Designing a nanobody against a TnsA endonuclease N-terminal domain-containing protein

The surface this nanobody covers consists of a helical stretch with exposed tyrosine, phenylalanine and glutamate side chains, a neighbouring strand, and loops that contribute an isoleucine, a lysine and an aspartate. It belongs to a TnsA endonuclease N-terminal domain-containing protein from Gammaproteobacteria. All structures and outcomes here come from computed predictions of the interface, not from measurements.

Target sequence: MGRRRKLEALADFQRALKNKYGLGEGDSYKPWLRVQDVRSRGNSGKIQGIKVNREHHMLSEHESCFFYIAEFCDSVIDIREQFPLLPLDLSVKIAKTFGVDHPIVPGSKSPNVMTTDFVLTRSDGVNTWYEAVSVKPAEKLTDKRIAEKLDIERNWWQLQEFRSICS

Starting nanobody sequence: EVQLVESGGGLVQPGGSLRLSCAASGRTDSILRVGWFRQAPGQEREFVALIRWSNNSTDYSDSAKGRFTISRDNAKNTVYLQMNSLKPEDTGVYFCAAKVNIPKLRTYWGQGTQVTVSS

Folding the sequences together gives this model.
Amino acid sequence: MGRRRKLEALADFQRALKNKYGLGEGDSYKPWLRVQDVRSRGNSGKIQGIKVNREHHMLSEHESCFFYIAEFCDSVIDIREQFPLLPLDLSVKIAKTFGVDHPIVPGSKSPNVMTTDFVLTRSDGVNTWYEAVSVKPAEKLTDKRIAEKLDIERNWWQLQEFRSICS
Amino acid sequence: EVQLVESGGGLVQPGGSLRLSCAASGRTDSILRVGWFRQAPGQEREFVALIRWSNNSTDYSDSAKGRFTISRDNAKNTVYLQMNSLKPEDTGVYFCAAKVNIPKLRTYWGQGTQVTVSS
């Protein structure tokens, strides 16, 4: 059991990056958000991976279900959960361009770092590519605020020329 | 190689029960995990339940929790999915899959068994 770190201000985000959160791949990847970093009323938990030999941090049951689908898919060779959309000013600029509010730290006016639920590294034996996947319950896809956040996320990934999938 | 054969599917009324079986044969000595997945027409395959070979620990999807139980019989190399309180939305083809390390990590899939829940 580790102590909860603060992720409430720019200095906290810079410290997280210095400590390699959101960086690396495979066994060395450290997710931006860990189970212990969030207050959860849902079924969050850690799952020991077999494609990637580390504990993966799932923040909802929908994420856990998707994780198992990805892990049983032979073309998936890496699974990076809770991938940060950085630099922060880029997602803020995208939100401004779309005329929508960027997520803020609860109880604050400071912008928060957004995350993508999963970044998959895929291979067919010849080519390697990446897929960004956002996992949301179907009933939440009609929520205007969730749709706004997904639009920011989708555009962020388009600027990186990555494939993106809403699941 | 590993071969998986599902059985136990069928037509059942809402509220009914079925027990699916997944019989494994071939080089079963390196099975790490077995999962059940399902797919309805026009839908993506979804996770149902998983059992780990090392310690028999299990995980379930939201829709399966409280209604379905995954278990195994080591002597028969068979994994079961007991499905109770079945609903029309449980209708689909149910597949078992095994993650196996021989000599590299691979997934073997069964052919599927149809489950239809209809009044």
């Amino acid at each position: 059991m580790g102590r909860r770190r603060k992720l409430e201000a720019l200095a906290d985000f810079q410290r997280a990056l210095k400590n390699k959160y959101g960086l690396g791949e495979g066994d060395s990847y450290k997710p931006w958000l860990r189970v212990q970093d969030v207050r959860s009323r849902g079924n969050s938990g850690k799952i020991q991976g077999i494609k990637v030999n580390r504990e993966h941090h799932m923040l909802s049951e929908h994420e856990s279900c998707f994780f198992y689908i990805a892990e049983f898919c032979d073309s998936v060779i890496d699974i990076r959960e809770q991938f940060p959309l950085l630099p922060l000013d880029l997602s803020v600029k995208i939100a401004k361009t779309f005329g929508v509010d960027h997520p803020i730290v609860p109880g604050s006016k400071s912008p928060n770092v957004m995350t993508t639920d999963f970044v998959l590294t895929r291979s067919d034996g010849v080519n390697t590519w990446y897929e960004a996947v956002s996992v949301k319950p179907a009933e939440k896809l009609t929520d205007k605020r969730i749709a706004e956040k997904l639009d920011i996320e989708r555009n962020w990934w388009q600027l990186q020329e990555f494939r993106s999938i809403c699941s | 190689e590993v071969q998986l054969v599902e059985s136990g599917g069928g037509l059942v009324q809402p509220g009914g029960s079925l027990r699916l079986s997944c019989a494994a044969s071939g080089r079963t000595d390196s099975i790490l995990r077995v999962g059940w997945f399902r797919q309805a027409p026009g839908q993506e395959r979804e996770f149902v339940a998983l059992i780990r070979w090392s310690n028999n620990s299990t995980d379930y999807s939201d829709s399966a929790k409280g209604r379905f139980t995954i278990s195994r019989d080591n002597a028969k190399n068979t994994v079961y999915l007991q499905m109770n309180s079945l609903k029309p939305e449980d209708t689909g083809v149910y597949f078992c899959a095994a993650k196996v390390n021989i000599p590299k990590l691979r997934t073997y899939w069964g052919q599927g068994t149809q489950v239809t829940v209809s009044s």

Residues are numbered sequentially along each chain, without an antibody numbering scheme. Each variant is made from and compared with the current lead, which at first is the starting nanobody.

R33H changes the binder's Arg33 in CDR1, which hydrogen bonds to the backbone of target Gln48, rests against Ile50 and forms a salt bridge with Glu71. The mutation is expected to make little difference and is not kept. His33 gives up those polar contacts and lies against target Ile50 and Phe72, while binder Asp62 gains a backbone hydrogen bond to target Glu61. The gains may offset the losses.

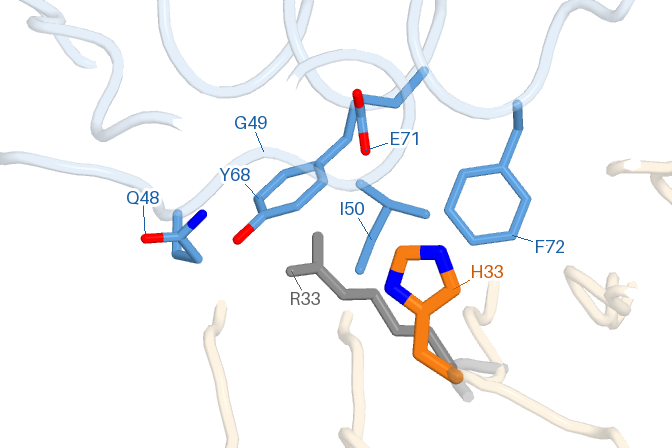
R33H, with the old side chain in gray, the new one in orange, and target residues including Gln48, Ile50, Glu71 and Phe72 in blue. Here and below, any dashes link polar atoms that lie close in one sampled model; the text counts only contacts that most of the models share.

R33F puts phenylalanine in place of the same arginine, with its links to target Gln48, Ile50 and Glu71. This is expected to hurt. Phe33 touches target Ile50 and Phe72 just as histidine does, so the contacts alone do not explain the difference. A large ring with no polar atoms may be a poor neighbour for target Glu71.

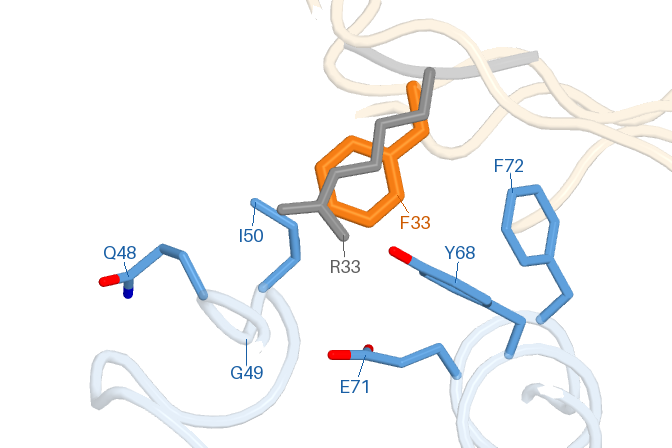
R33F beside target Gln48, Ile50, Glu71 and Phe72.

P103G alters CDR3 at the binder's Pro103, which has no lasting contact with the target. The mutation is expected to help, and the variant becomes the current lead. Gly103 makes no lasting contact either. Binder Asp62 gains its backbone hydrogen bond to target Glu61, but that also happens in R33H without benefit. Possibly, freeing the backbone from the proline ring lets CDR3 settle more comfortably.

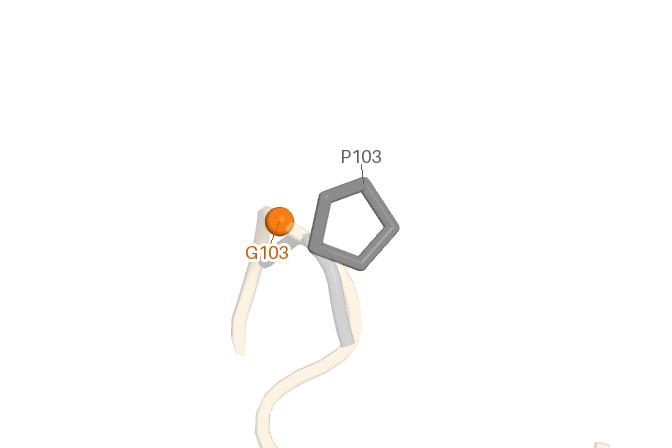
P103G, with no target residue near enough to be drawn.

T107W replaces the binder's Thr107 in CDR3. The threonine sits against target Phe72, hydrogen bonds to that residue's backbone, and bonds to Asp74 through both side chain and backbone. Tryptophan is expected to hurt badly. The variant cannot be placed reliably on the target, so its contacts are unknown, but the indole ring is probably too large for the space.

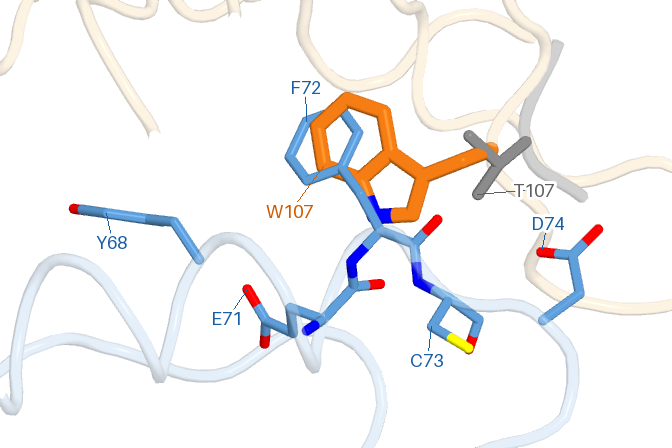
T107W laid onto the earlier design's pose, near target Glu71, Phe72, Cys73 and Asp74.

D59R reverses the charge of the binder's Asp59 in CDR2, which touches target Tyr68 and hydrogen bonds to it. The reversal is expected to hurt. Arg59 keeps both kinds of contact, but binder Arg52 loses its own hydrogen bond to the tyrosine. Another positive charge so near Arg52 may disturb the way CDR2 gathers around that ring.

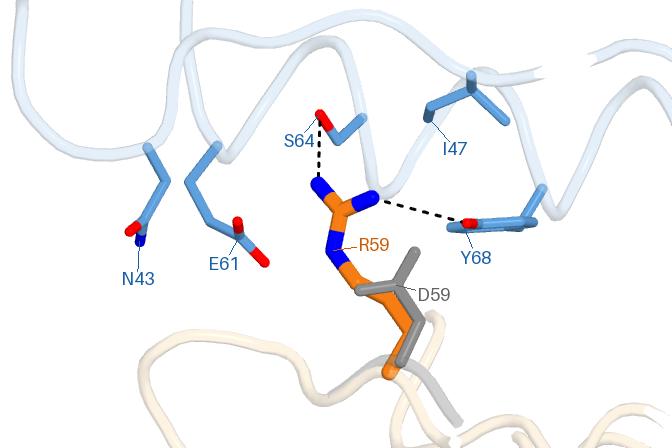
D59R with target Ile47, Glu61, Ser64 and Tyr68.

D59E keeps the charge of binder Asp59, the hydrogen-bonding partner of target Tyr68, and adds a methylene group. It too is expected to hurt, so aspartate stays. Glu59 still touches the tyrosine, but neither it nor binder Arg52 hydrogen bonds to it. Binder Arg33 trades its bond to target Gln48 for contact with Phe72, which binder Leu50 no longer reaches. Charge alone is evidently not enough, and the short reach of aspartate seems to matter.

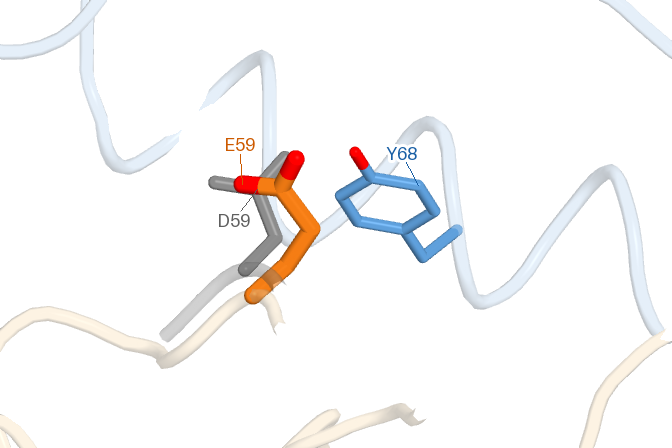
D59E next to target Tyr68.

K99L changes the binder's Lys99 in CDR3. This lysine lies against target Phe72, hydrogen bonds to the backbone of Glu71 and forms a salt bridge with Asp74, while sitting close to the positive charge of target Lys51. Leucine is expected to help, and it joins P103G in the current lead. Leu99 nestles against target Ile50 and Phe72, though binder Leu50 loses touch with Phe72. Hydrophobic packing and relief from charge repulsion probably outweigh the lost polar bonds.

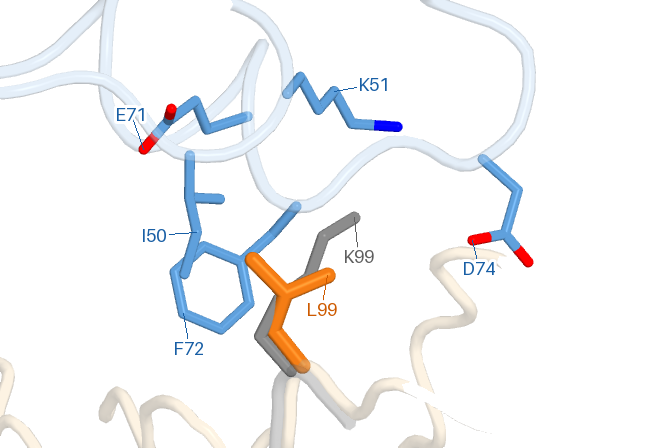
K99L among target Ile50, Lys51, Glu71, Phe72 and Asp74.

L99R exchanges that leucine, in contact with target Ile50 and Phe72, for arginine. The exchange is expected to hurt a great deal. Arg99 recovers the lysine's bonds to target Glu71 and Asp74 and touches Phe72, but it leaves Ile50 and returns a positive charge to the vicinity of Lys51. At target Glu61, binder Lys65 gains a salt bridge and binder Asp62 loses its backbone bond. Salt bridges apparently cannot make up for placing a charge where a nonpolar group fits.

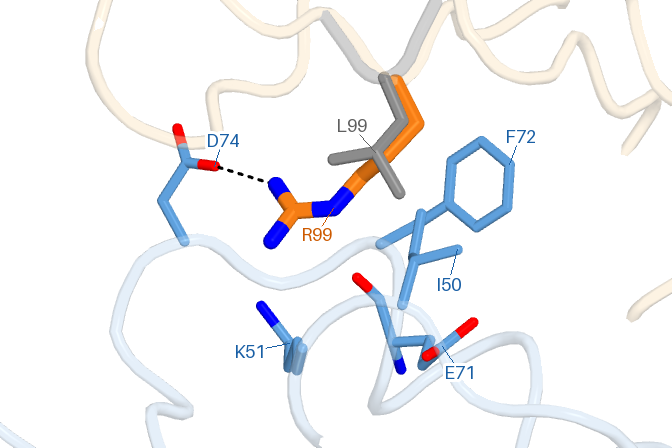
L99R among target Ile50, Lys51, Glu71, Phe72 and Asp74.

K104R swaps one basic residue for another at the binder's Lys104, a CDR3 position without persistent target contact. No real change is expected, and the current lead stands. Arg104 also finds no steady partner, which probably explains the indifference.

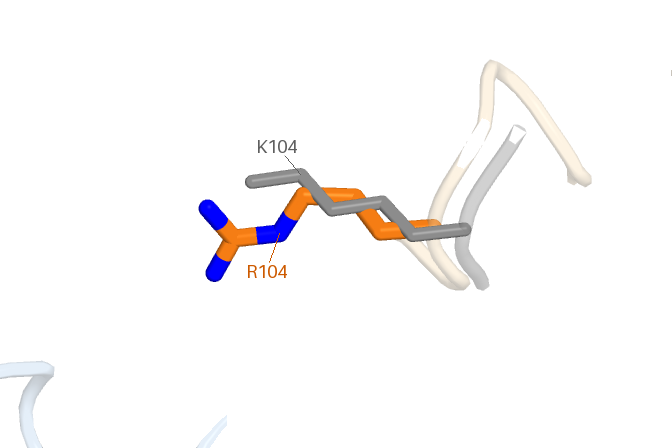
K104R, with no target residue within drawing range.

R33T shortens binder Arg33, which reaches target Gln48, Ile50 and Glu71, to threonine. It is expected neither to help nor to hurt, and is not carried forward. Thr33 touches target Ile50 and Phe72, while binder Leu32 comes away from the former and binder Leu99 from the latter. As with histidine, the arginine's salt bridge appears dispensable.

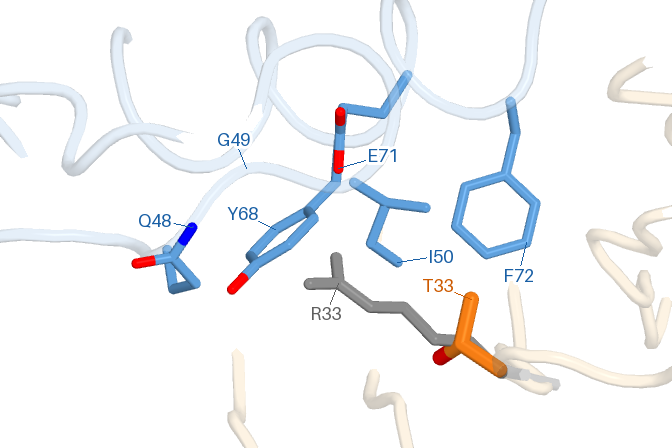
R33T beside target Gln48, Ile50, Glu71 and Phe72.

G35L adds a side chain at the binder's Gly35 in CDR1, which only grazes target Phe72. The addition is expected to hurt severely. No dependable model of the complex emerges, so there are no new contacts to describe. A likely reading is that glycine leaves room for the target's phenyl ring, and leucine takes that room away.

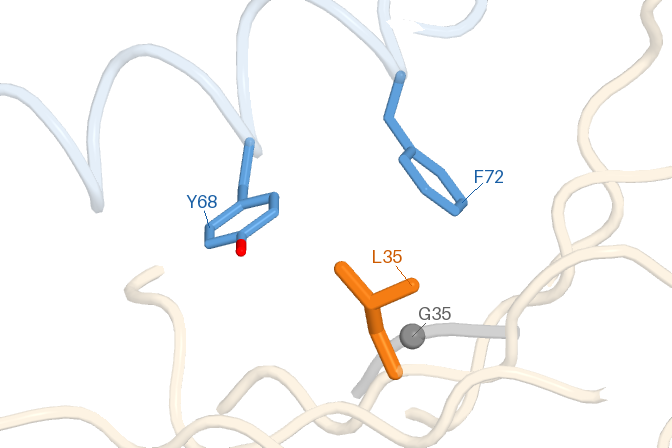
G35L with target Tyr68 and Phe72.

L99V trims binder Leu99, which lies against target Ile50 and Phe72, to valine. The expected effect is neutral, so leucine remains. Val99 reaches the same residues, while binder Arg33 gains contact with target Phe72 and loses its bond to Gln48. Taken with the lysine and arginine results, this suggests that an uncharged, aliphatic side chain matters more here than exact length.

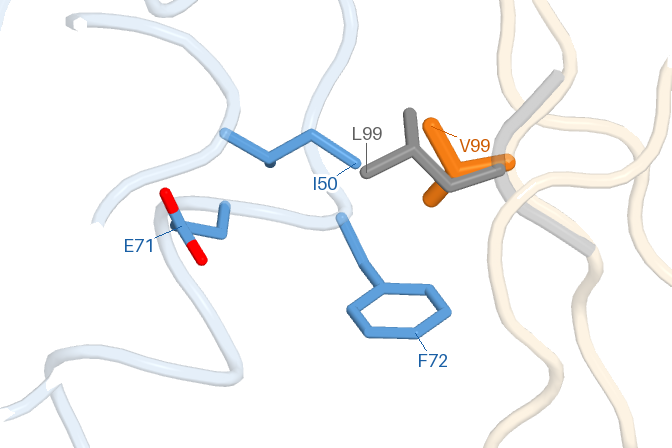
L99V against target Ile50, Glu71 and Phe72.

L32F introduces an aromatic ring at the binder's Leu32, a CDR1 residue that leans on target Ile50. This mutation is expected to hurt and is dropped. Phe32 touches the same isoleucine, so the contacts offer no clear explanation. The larger, flatter side chain may simply fit less well.

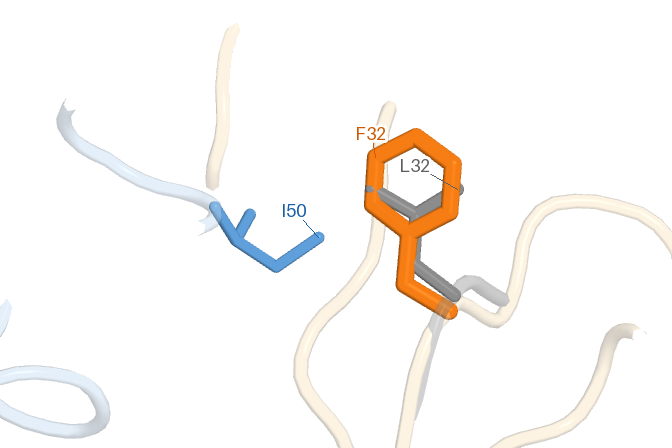
L32F next to target Ile50.

I102L moves the branch point of the binder's Ile102, a CDR3 residue with no stable hold on the target. Predicted binding is about the same, and isoleucine is retained. Leu102 has no stable contact either, and a swap between such similar side chains probably changes little that the target can sense.

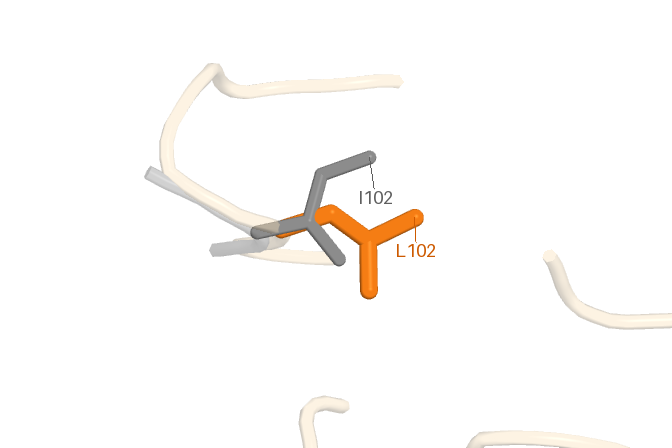
I102L, with no target residue close enough to appear.

T107A removes the hydroxyl and methyl groups of binder Thr107, which touches target Phe72 and hydrogen bonds to its backbone and to Asp74. The variant is expected to perform much like the current lead and does not replace it. Ala107 loses the side-chain hydrogen bonds but keeps the Phe72 contact and the backbone bond to Asp74. Binder Leu50 and Trp109 also come against target Phe72. Set beside T107W, this suggests that small size counts for more than the hydroxyl.

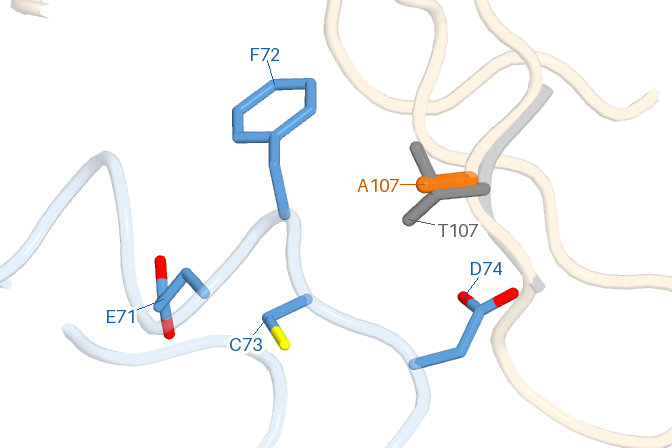
T107A near target Glu71, Phe72, Cys73 and Asp74.

R33K substitutes lysine for binder Arg33, the partner of target Gln48, Ile50 and Glu71. It is expected to leave binding roughly unchanged, and arginine stays. Lys33 keeps the salt bridge and touches target Ile50 and Phe72. Binder Arg52 gives up its bond to target Tyr68 and takes up the Gln48 backbone and Ile50, while binder Phe47 loses contact with target Cys65. The rearrangement seems to balance out, which suggests that losing the Arg52 bond to Tyr68 may not by itself explain the position 59 results.

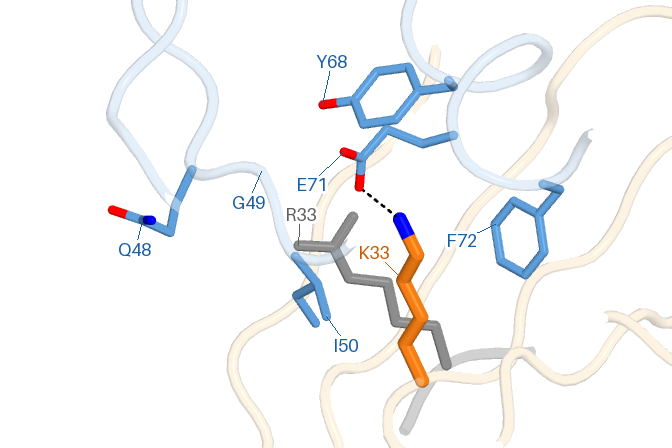
R33K beside target Gln48, Ile50, Tyr68, Glu71 and Phe72.

The best design overall is P103G+K99L. It is predicted to bind far better than the starting nanobody, and its interface is modelled with confidence.

Final nanobody sequence: EVQLVESGGGLVQPGGSLRLSCAASGRTDSILRVGWFRQAPGQEREFVALIRWSNNSTDYSDSAKGRFTISRDNAKNTVYLQMNSLKPEDTGVYFCAALVNIGKLRTYWGQGTQVTVSS

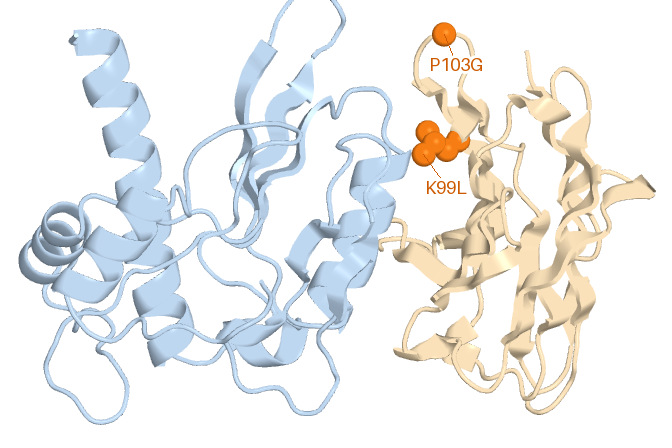
The whole final complex, with the target in pale blue, the binder in pale orange, and the P103G+K99L positions as orange spheres.

The predictions favor a binder that covers target Ile50, Tyr68 and Phe72 with closely fitting nonpolar surface. In the final model, binder Phe37, Ala97, Leu99 and Thr107 surround target Phe72, and binder Leu32, Arg33, Leu99 and Leu105 cover target Ile50. Binder Phe47 and Leu50 lie against target Tyr68, with binder Arg52 and Asp59 supplying hydrogen bonds. Several of these positions are never mutated, so their roles rest on modelled contacts alone.

Among the binder positions tested, the predictions favor leucine or valine at 99, glycine over proline at 103, glycine at 35, a small residue such as threonine or alanine at 107, aspartate at 59 and leucine at 32. Position 33 accepts arginine, lysine, histidine or threonine, and conservative swaps at 102 and 104 matter little. They disfavor a positive charge at 99 near target Lys51, bulk at 35 or 107 beside target Phe72, longer charged side chains at 59, and phenylalanine at 32 or 33.